# Mutating a minibinder against a dihydroorotate dehydrogenase catalytic domain-containing protein

Target sequence: MGGVTGDALRPIAVRCVYDLYKAVKIPIIGVGGISTGRHAVEMMMAGASAVGIGTGVYSRGIDVFGKVCEEIRLWMQENGFDSLRSMVGAAHD

Starting binder sequence: DELYVKILPDGTPVRITPAQAFAIYREFAARYENAALILPGEDGDDPEYIPVAELTDEQLEGYIFAFVDDPDDPN

Folding the sequences together gives this model.
């Protein structure tokens, strides 16, 4: 059943990062349900300076890290971001 | 001085010490043998990844966990 387990956890993690970014000045690692570039972008825009992928290896294989990086780059091009660093926290703008 | 936060499974934030934060991160790395971080590269322009097993404690000191999900079985 796609979209139930990892997908259910990811919105919780994104919301936690969003709230934490407003409360702290320390770089944040966002973890929870990341397996695609879109997932990573959502977490980073919420405030994560880095994202961790663990269960994504299980679902997409060992190549998931390179795939996610490429997917992030494509998303950035489509949405007009020149720099990944500039995306961090952009949801708060 | 620094605020370290752990997120419980129900979403509740709990303040923790730096030692507790590092322990949580090490548990994540141990649980997922091939886990990696995706982060801005040296230029800051493009995403890069680094396996968690290759990170040193010194590299981790600059980061704090925002969320650590602890389900019994995330499968």
């Amino acid at each position: 059943m796609g979209g139930v387990t990892g997908d259910a956890l990811r919105p919780i993690a994104v919301r936690c990062v969003y709230d934490l970014y407003k409360a702290v000045k320390i770089p944040i690692i966002g973890v929870g349900g990341i397996s695609t570039g879109r997932h990573a972008v959502e977490m980073m825009m919420a405030g994560a300076s880095a994202v961790g992928i663990g269960t994504g290896v299980y679902s997409r294989g060992i190549d998931v890290f390179g795939k996610v990086c490429e997917e992030i780059r494509l998303w950035m091009q489509e949405n007009g971001f020149d720099s990944l660093r500039s995306m961090v926290g952009a949801a708060h703008d | 001085d620094e605020l370290y936060v752990k997120i419980l499974p129900d979403g509740t934030p709990v303040r923790i010490t730096p030692a507790q934060a590092f322990a949580i991160y090490r548990e994540f790395a141990a649980r997922y043998e091939n886990a990696a971080l995706i982060l801005p590269g040296e230029d800051g322009d493009d995403p890069e990844y680094i396996p968690v097993a290759e990170l040193t404690d010194e590299q981790l000191e600059g980061y704090i966990f925002a969320f650590v999900d602890d389900p019994d079985d995330p499968n």

All structures and binding effects described here are computed, not measured.

## Candidate 1: I38K, F67Y, N75A

In the binder, Ile38 lies against target Val51, Ile53, Phe65 and Cys69, Phe67 meets target Val31, and Asn75 has no lasting contact. Mutating the three is predicted to be severely damaging, and no reliable complex emerges. The likeliest cause is the lysine, whose charge would enter a hydrophobic pocket.

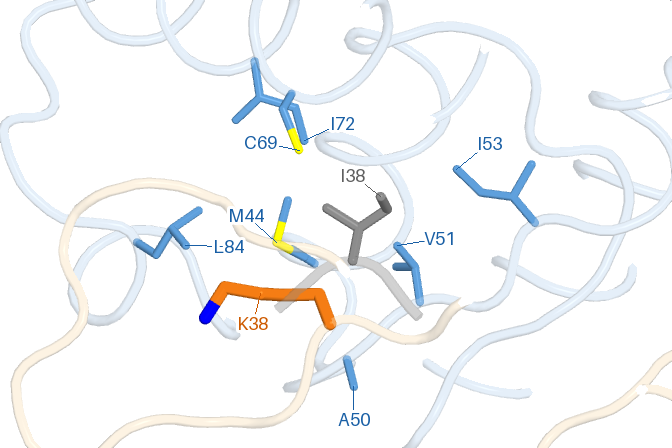
I38K near target Val51, Ile53 and Cys69, with the old side chain gray, the new one orange and the target blue. These views use one predicted model apiece and draw its polar contacts as dashes; the text follows the consensus of the predictions, so the two can differ.

## Candidate 2: F28K, I38V, A66V, F67Y

Binder Phe28 touches target Val31 and Gly54, while Ala66 forms a backbone hydrogen bond with target Ile29. Ile38 and Phe67 change again. Predicted binding is stronger, and this becomes the running best.

Val66 reaches target Ala13, Cys16 and Val17 and adds a backbone bond to Val31, plausibly the main gain. Lys28 leaves the interface, and Val38 stays in its pocket. Tyr67 keeps its contact, so it probably did not cause the previous loss.

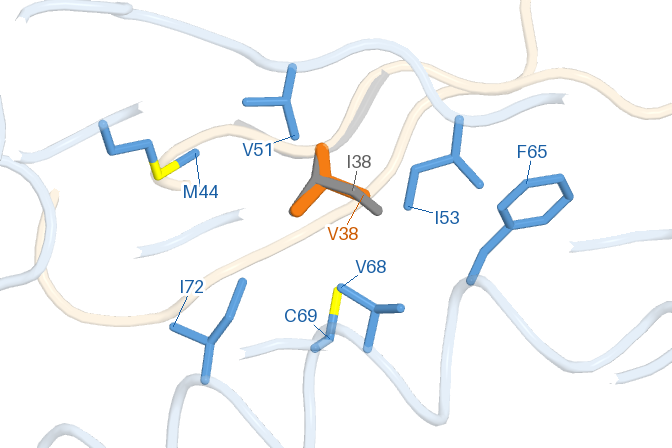
I38V among target Val51, Ile53, Phe65 and Cys69.

## Candidate 3: Y32I, L37N, D46E, Y63E

Binder Tyr32 rests on target Thr55 and Tyr58, and Asp46 grazes target Arg73 and Leu84. Leu37 and Tyr63 both cover target Ile29, with the tyrosine also reaching Pro27. The calculation strongly disfavors this set and finds no trustworthy binding mode. Polar groups at 37 and 63 may be poor partners for the nonpolar isoleucine.

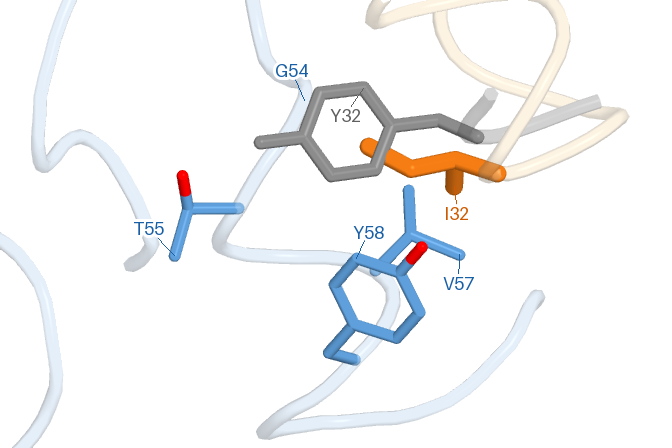
Y32I beside target Thr55 and Tyr58.

## Candidate 4: P40S, P47L

Both binder prolines touch target Leu84. Pro40 also meets target Arg85, and Pro47 meets Cys69, Ile72 and Arg73. Without them, predicted affinity is lower. The binder shifts, Ser40 disengages, and Leu47 retains only target Cys69 and Leu84. The rigid rings may help shape the intervening loop.

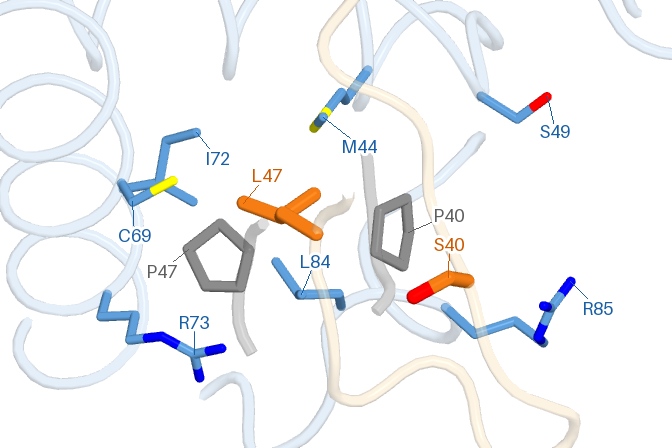
P40S and P47L near target Cys69, Arg73, Leu84 and Arg85.

## Candidate 5: E48L, F65E, D69E

Binder Phe65 contacts target Ile29, whereas Glu48 and Asp69 only brush target Cys69 and Leu9, respectively. By the model, this candidate is less likely to bind. Glu65 moves to target Val31, and binder Ile7 and Val66 lose target Ala13. A carboxylate on this hydrophobic strand is a plausible cost.

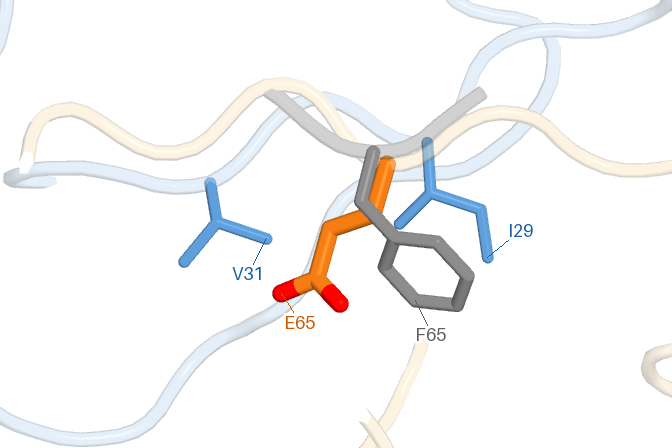
F65E beside target Ile29 and Val31.

## Candidate 6: A35M, V38I, L39M, V68L

Binder Ala35 skims target Ile53, Gly54 and Phe65. Val38 occupies its pocket, Leu39 touches target Ala50, and Val68 meets target Leu9 and Gly32. The mutations are predicted to be tolerated, but bring no gain and are not kept. Met35 spreads over target Val31 and Gly52 to Gly54, while Leu68 keeps just its backbone bond. Gains and losses may cancel.

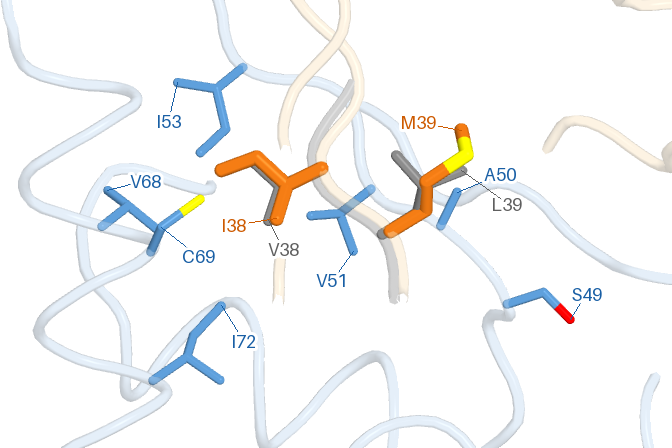
V38I and L39M near target Ala50, Val51, Ile53 and Cys69.

## Candidate 7: A36N, I64A, V68A

All three binder residues make backbone hydrogen bonds to the target: Ala36 with Ile53, Ile64 with Pro27 and Ile29, and Val68 with Val31. The Ile64 side chain also touches target Val24 and Ile26. The combination is predicted to be advantageous and becomes the running best.

Those backbone bonds all survive, and Ala64 now contacts target Ile26 and Ile28. Smaller side chains may let the strands settle together, although no single mutation can be credited.

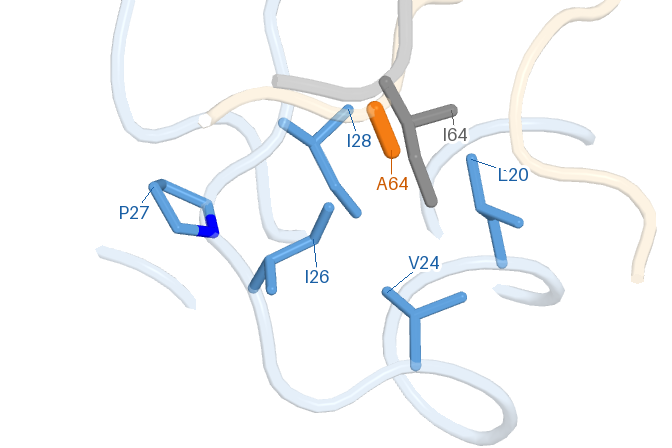
I64A near target Val24, Ile26 and Ile28.

## Candidate 8: N34G, N36M, L39V

Binder Asn34 and Asn36 share target Phe65, Asn34 also reaches target Ile62, and Leu39 lies on target Ala50. Predicted affinity is essentially unchanged, so the running best stands. Gly34 and Val39 make only faint contact, suggesting that these positions contribute little. Met36 preserves the backbone bond.

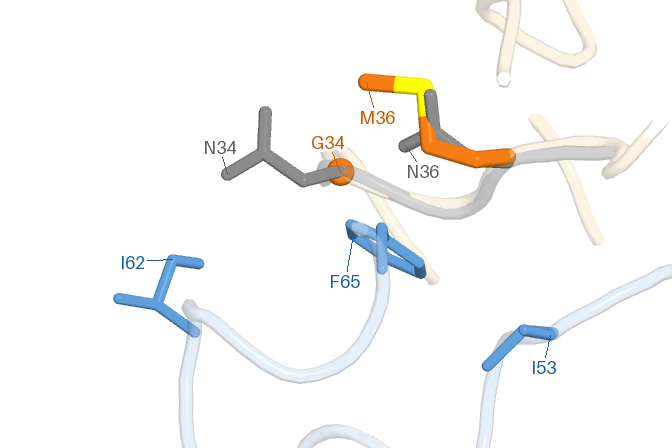
N36M and N34G near target Ile53, Ile62 and Phe65.

## Candidate 9: P47K, E48R, F65I

Binder Pro47 sits against the target helix bearing Cys69 and Arg73, with Glu48 at its fringe. Binder Phe65 spans target Ile29 and Val31. Predicted binding is much weaker. Neither new basic residue holds a contact, and Ile65 reaches only Ile29. Repulsion from target Arg73 could contribute.

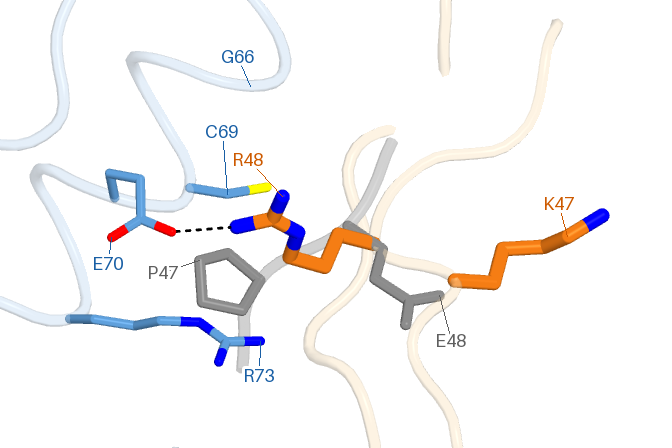
P47K and E48R near target Cys69, Glu70 and Arg73, with the old binder laid onto the new pose.

## Candidate 10: L37E, A64Q, F65Y

Binder Leu37, Ala64 and Phe65 all engage the target stretch from Ile26 to Val31. These replacements are predicted to be highly damaging, leaving no dependable structure for the complex. Each brings a polar group to a hydrophobic surface, where shedding water would probably go unrewarded.

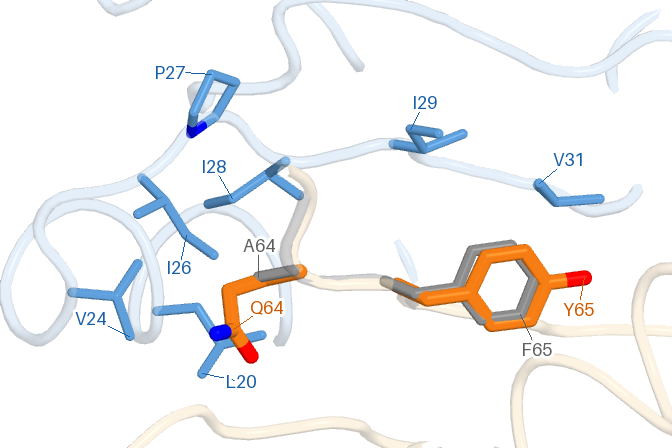
A64Q and F65Y along target Ile26, Ile28, Ile29 and Val31.

## Candidate 11: P40G, E42H, F65N, A68F

Binder Pro40 touches target Leu84 and Arg85, and Glu42 grazes that arginine. Binder Phe65 and Ala68 both engage target Val31, the alanine through its backbone. The candidate is far less likely to bind, by the model, which cannot place it with confidence. A looser loop, a polar residue at 65 or crowding at 68 could each be responsible.

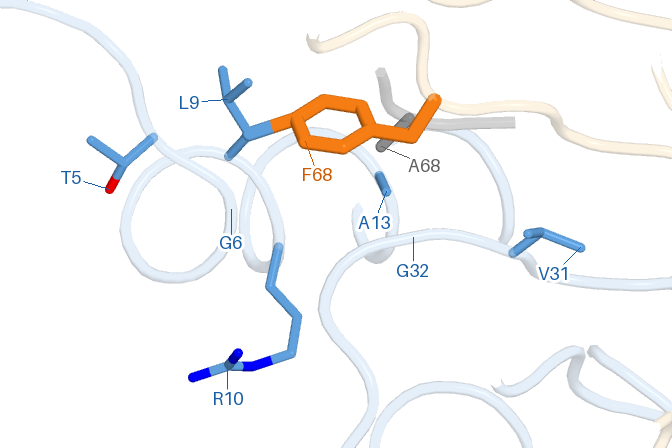
A68F near target Leu9, Ala13, Val31 and Gly32.

## Candidate 12: Y32N, N36E, G44D, P47D

Binder Tyr32 covers target Gly54, Thr55 and Tyr58, and Asn36 bonds to target Ile53. Gly44 hydrogen-bonds with target Ser83 to Arg85, and Pro47 adjoins target Arg73. The calculation is indifferent to this set, and it is not carried forward.

Glu36 keeps its backbone bond. Asn32 and Asp44 lose most of their contacts, but Asp47 forms a salt bridge with target Arg73 that may compensate. This fits the poor showing of lysine at the same position.

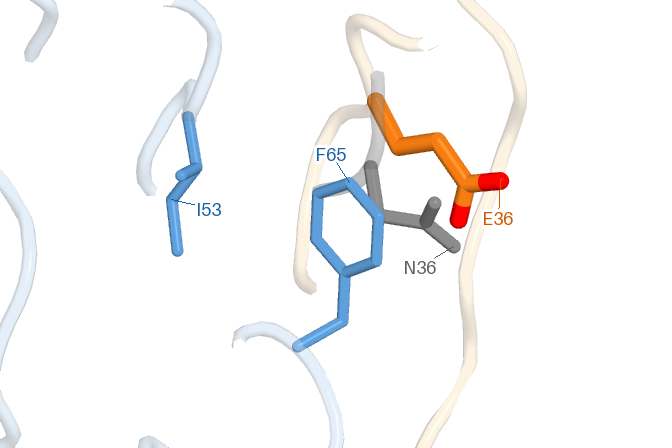
N36E beside target Ile53 and Phe65.

## Candidate 13: N36T, Y49S, F65A

Binder Asn36 and Tyr49 both touch target Phe65, and the tyrosine extends to Gly66 and Cys69. The binder's own Phe65 lies on target Ile29 and Val31. Predicted binding is about the same, and the running best stays.

Thr36 keeps the backbone bond, while Ser49 and Ala65 make only glancing contact. Neither ring therefore seems essential, and earlier losses involving position 65 may reflect unsuitable replacements or their companion mutations.

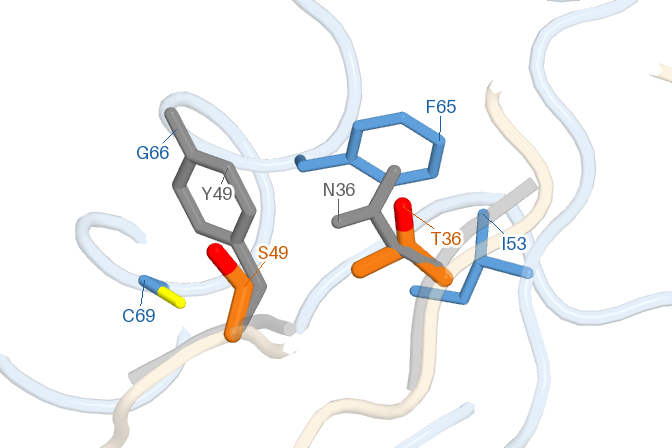
N36T and Y49S near target Ile53, Phe65, Gly66 and Cys69.

## Candidate 14: V5I, A35M

Binder Val5 has no persistent contact at this stage, and Ala35 only skims the target around Ile53. This pair is favored by the calculation and becomes the running best.

Ile5 reaches target Leu20, and Met35 covers target Val31 and Gly52. Nearby, binder Tyr32 lets go while Glu33 gains a backbone bond to target Thr55. Added hydrophobic burial is a likely benefit, though A35M brought no net gain with different partners in candidate 6.

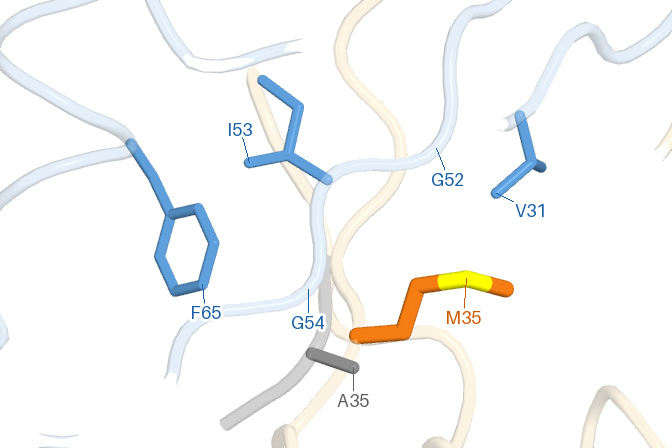
A35M near target Val31, Gly52 and Ile53.

## Candidate 15: M35A, N36S, Y63R, A64I

Binder Met35 and Asn36 engage the target around Gly52 and Ile53, while Tyr63 and Ala64 line target Ile26 to Ile29. Predicted affinity is far lower, with no credible docked structure. Earlier running bests accommodated both Ala35 and Ile64, so suspicion falls mainly on Arg63, which puts a charge on a nonpolar patch.

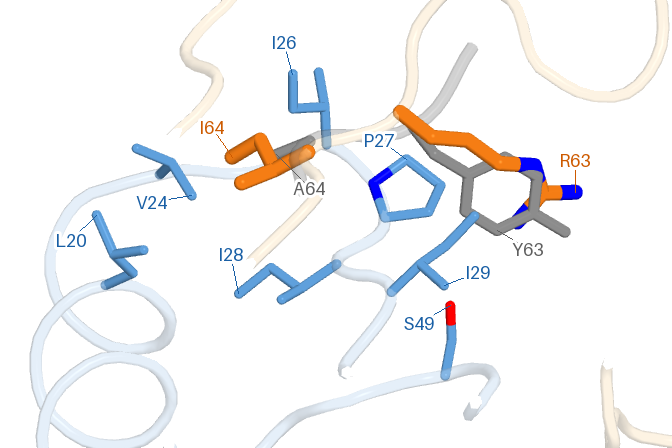
A64I and Y63R near target Ile26, Pro27, Ile28 and Ile29.

## Candidate 16: I7E, N36G, L37Q

Binder Ile7 nestles against target Ile12, Ala13 and Cys16. Asn36 touches target Phe65, and Leu37 bridges target Ile29 and Ala50. The calculation heavily disfavors these mutations. Glu7 loses Ala13, Gly36 keeps only its backbone bond, and Gln37 loses Ile29. Poorer hydrophobic coverage is a likely reason, and glycine may also loosen the strand.

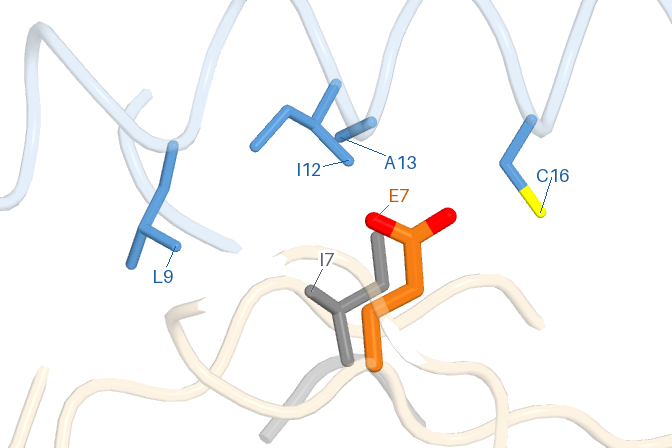
I7E beside target Ile12, Ala13 and Cys16.

## The resulting binder

Candidate 14 is the overall best, with a confidently modelled interface and much stronger predicted binding than the start. It carries V5I, F28K, A35M, A36N, I38V, I64A, A66V, F67Y and V68A.

Final binder sequence: DELYIKILPDGTPVRITPAQAFAIYREKAARYENMNLVLPGEDGDDPEYIPVAELTDEQLEGYAFVYADDPDDPN

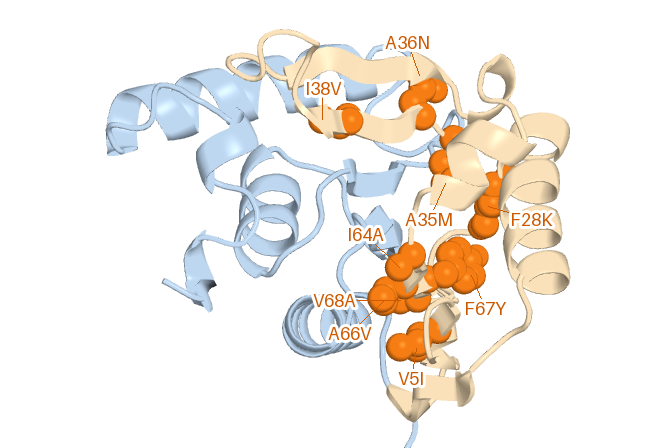
The final complex, with the target pale blue, the binder pale orange and side chains that differ from the start as orange spheres.

## What this target wants from a binder

The predictions favor two binder strands that pair with the target's backbone: residues 64 to 68 along target Pro27 to Val31, and residues 36 to 38 along target Val51 to Ile53. Around them, they favor nonpolar side chains of suitable size. These are valine or isoleucine at binder position 38, alanine at 64 and 68, methionine at 35, and Ile5, Ile7 and Val66 against the target helix from Ile12 to Leu20.

Leu37 and Tyr63, which cover target Ile29, are best retained, since every candidate replacing either is strongly disfavored. Pro40 also appears worth keeping beside target Leu84. Position 47 suits proline, or aspartate facing target Arg73. Position 65 accepts phenylalanine or alanine, and 34, 36, 39 and 49 allow some variety.

The predictions argue against charged or strongly polar replacements at 7, 37, 38, 63, 64 and 65, lysine at 47, and possibly a bulky ring at 68. Because the mutations come in groups, each of these preferences remains an inference.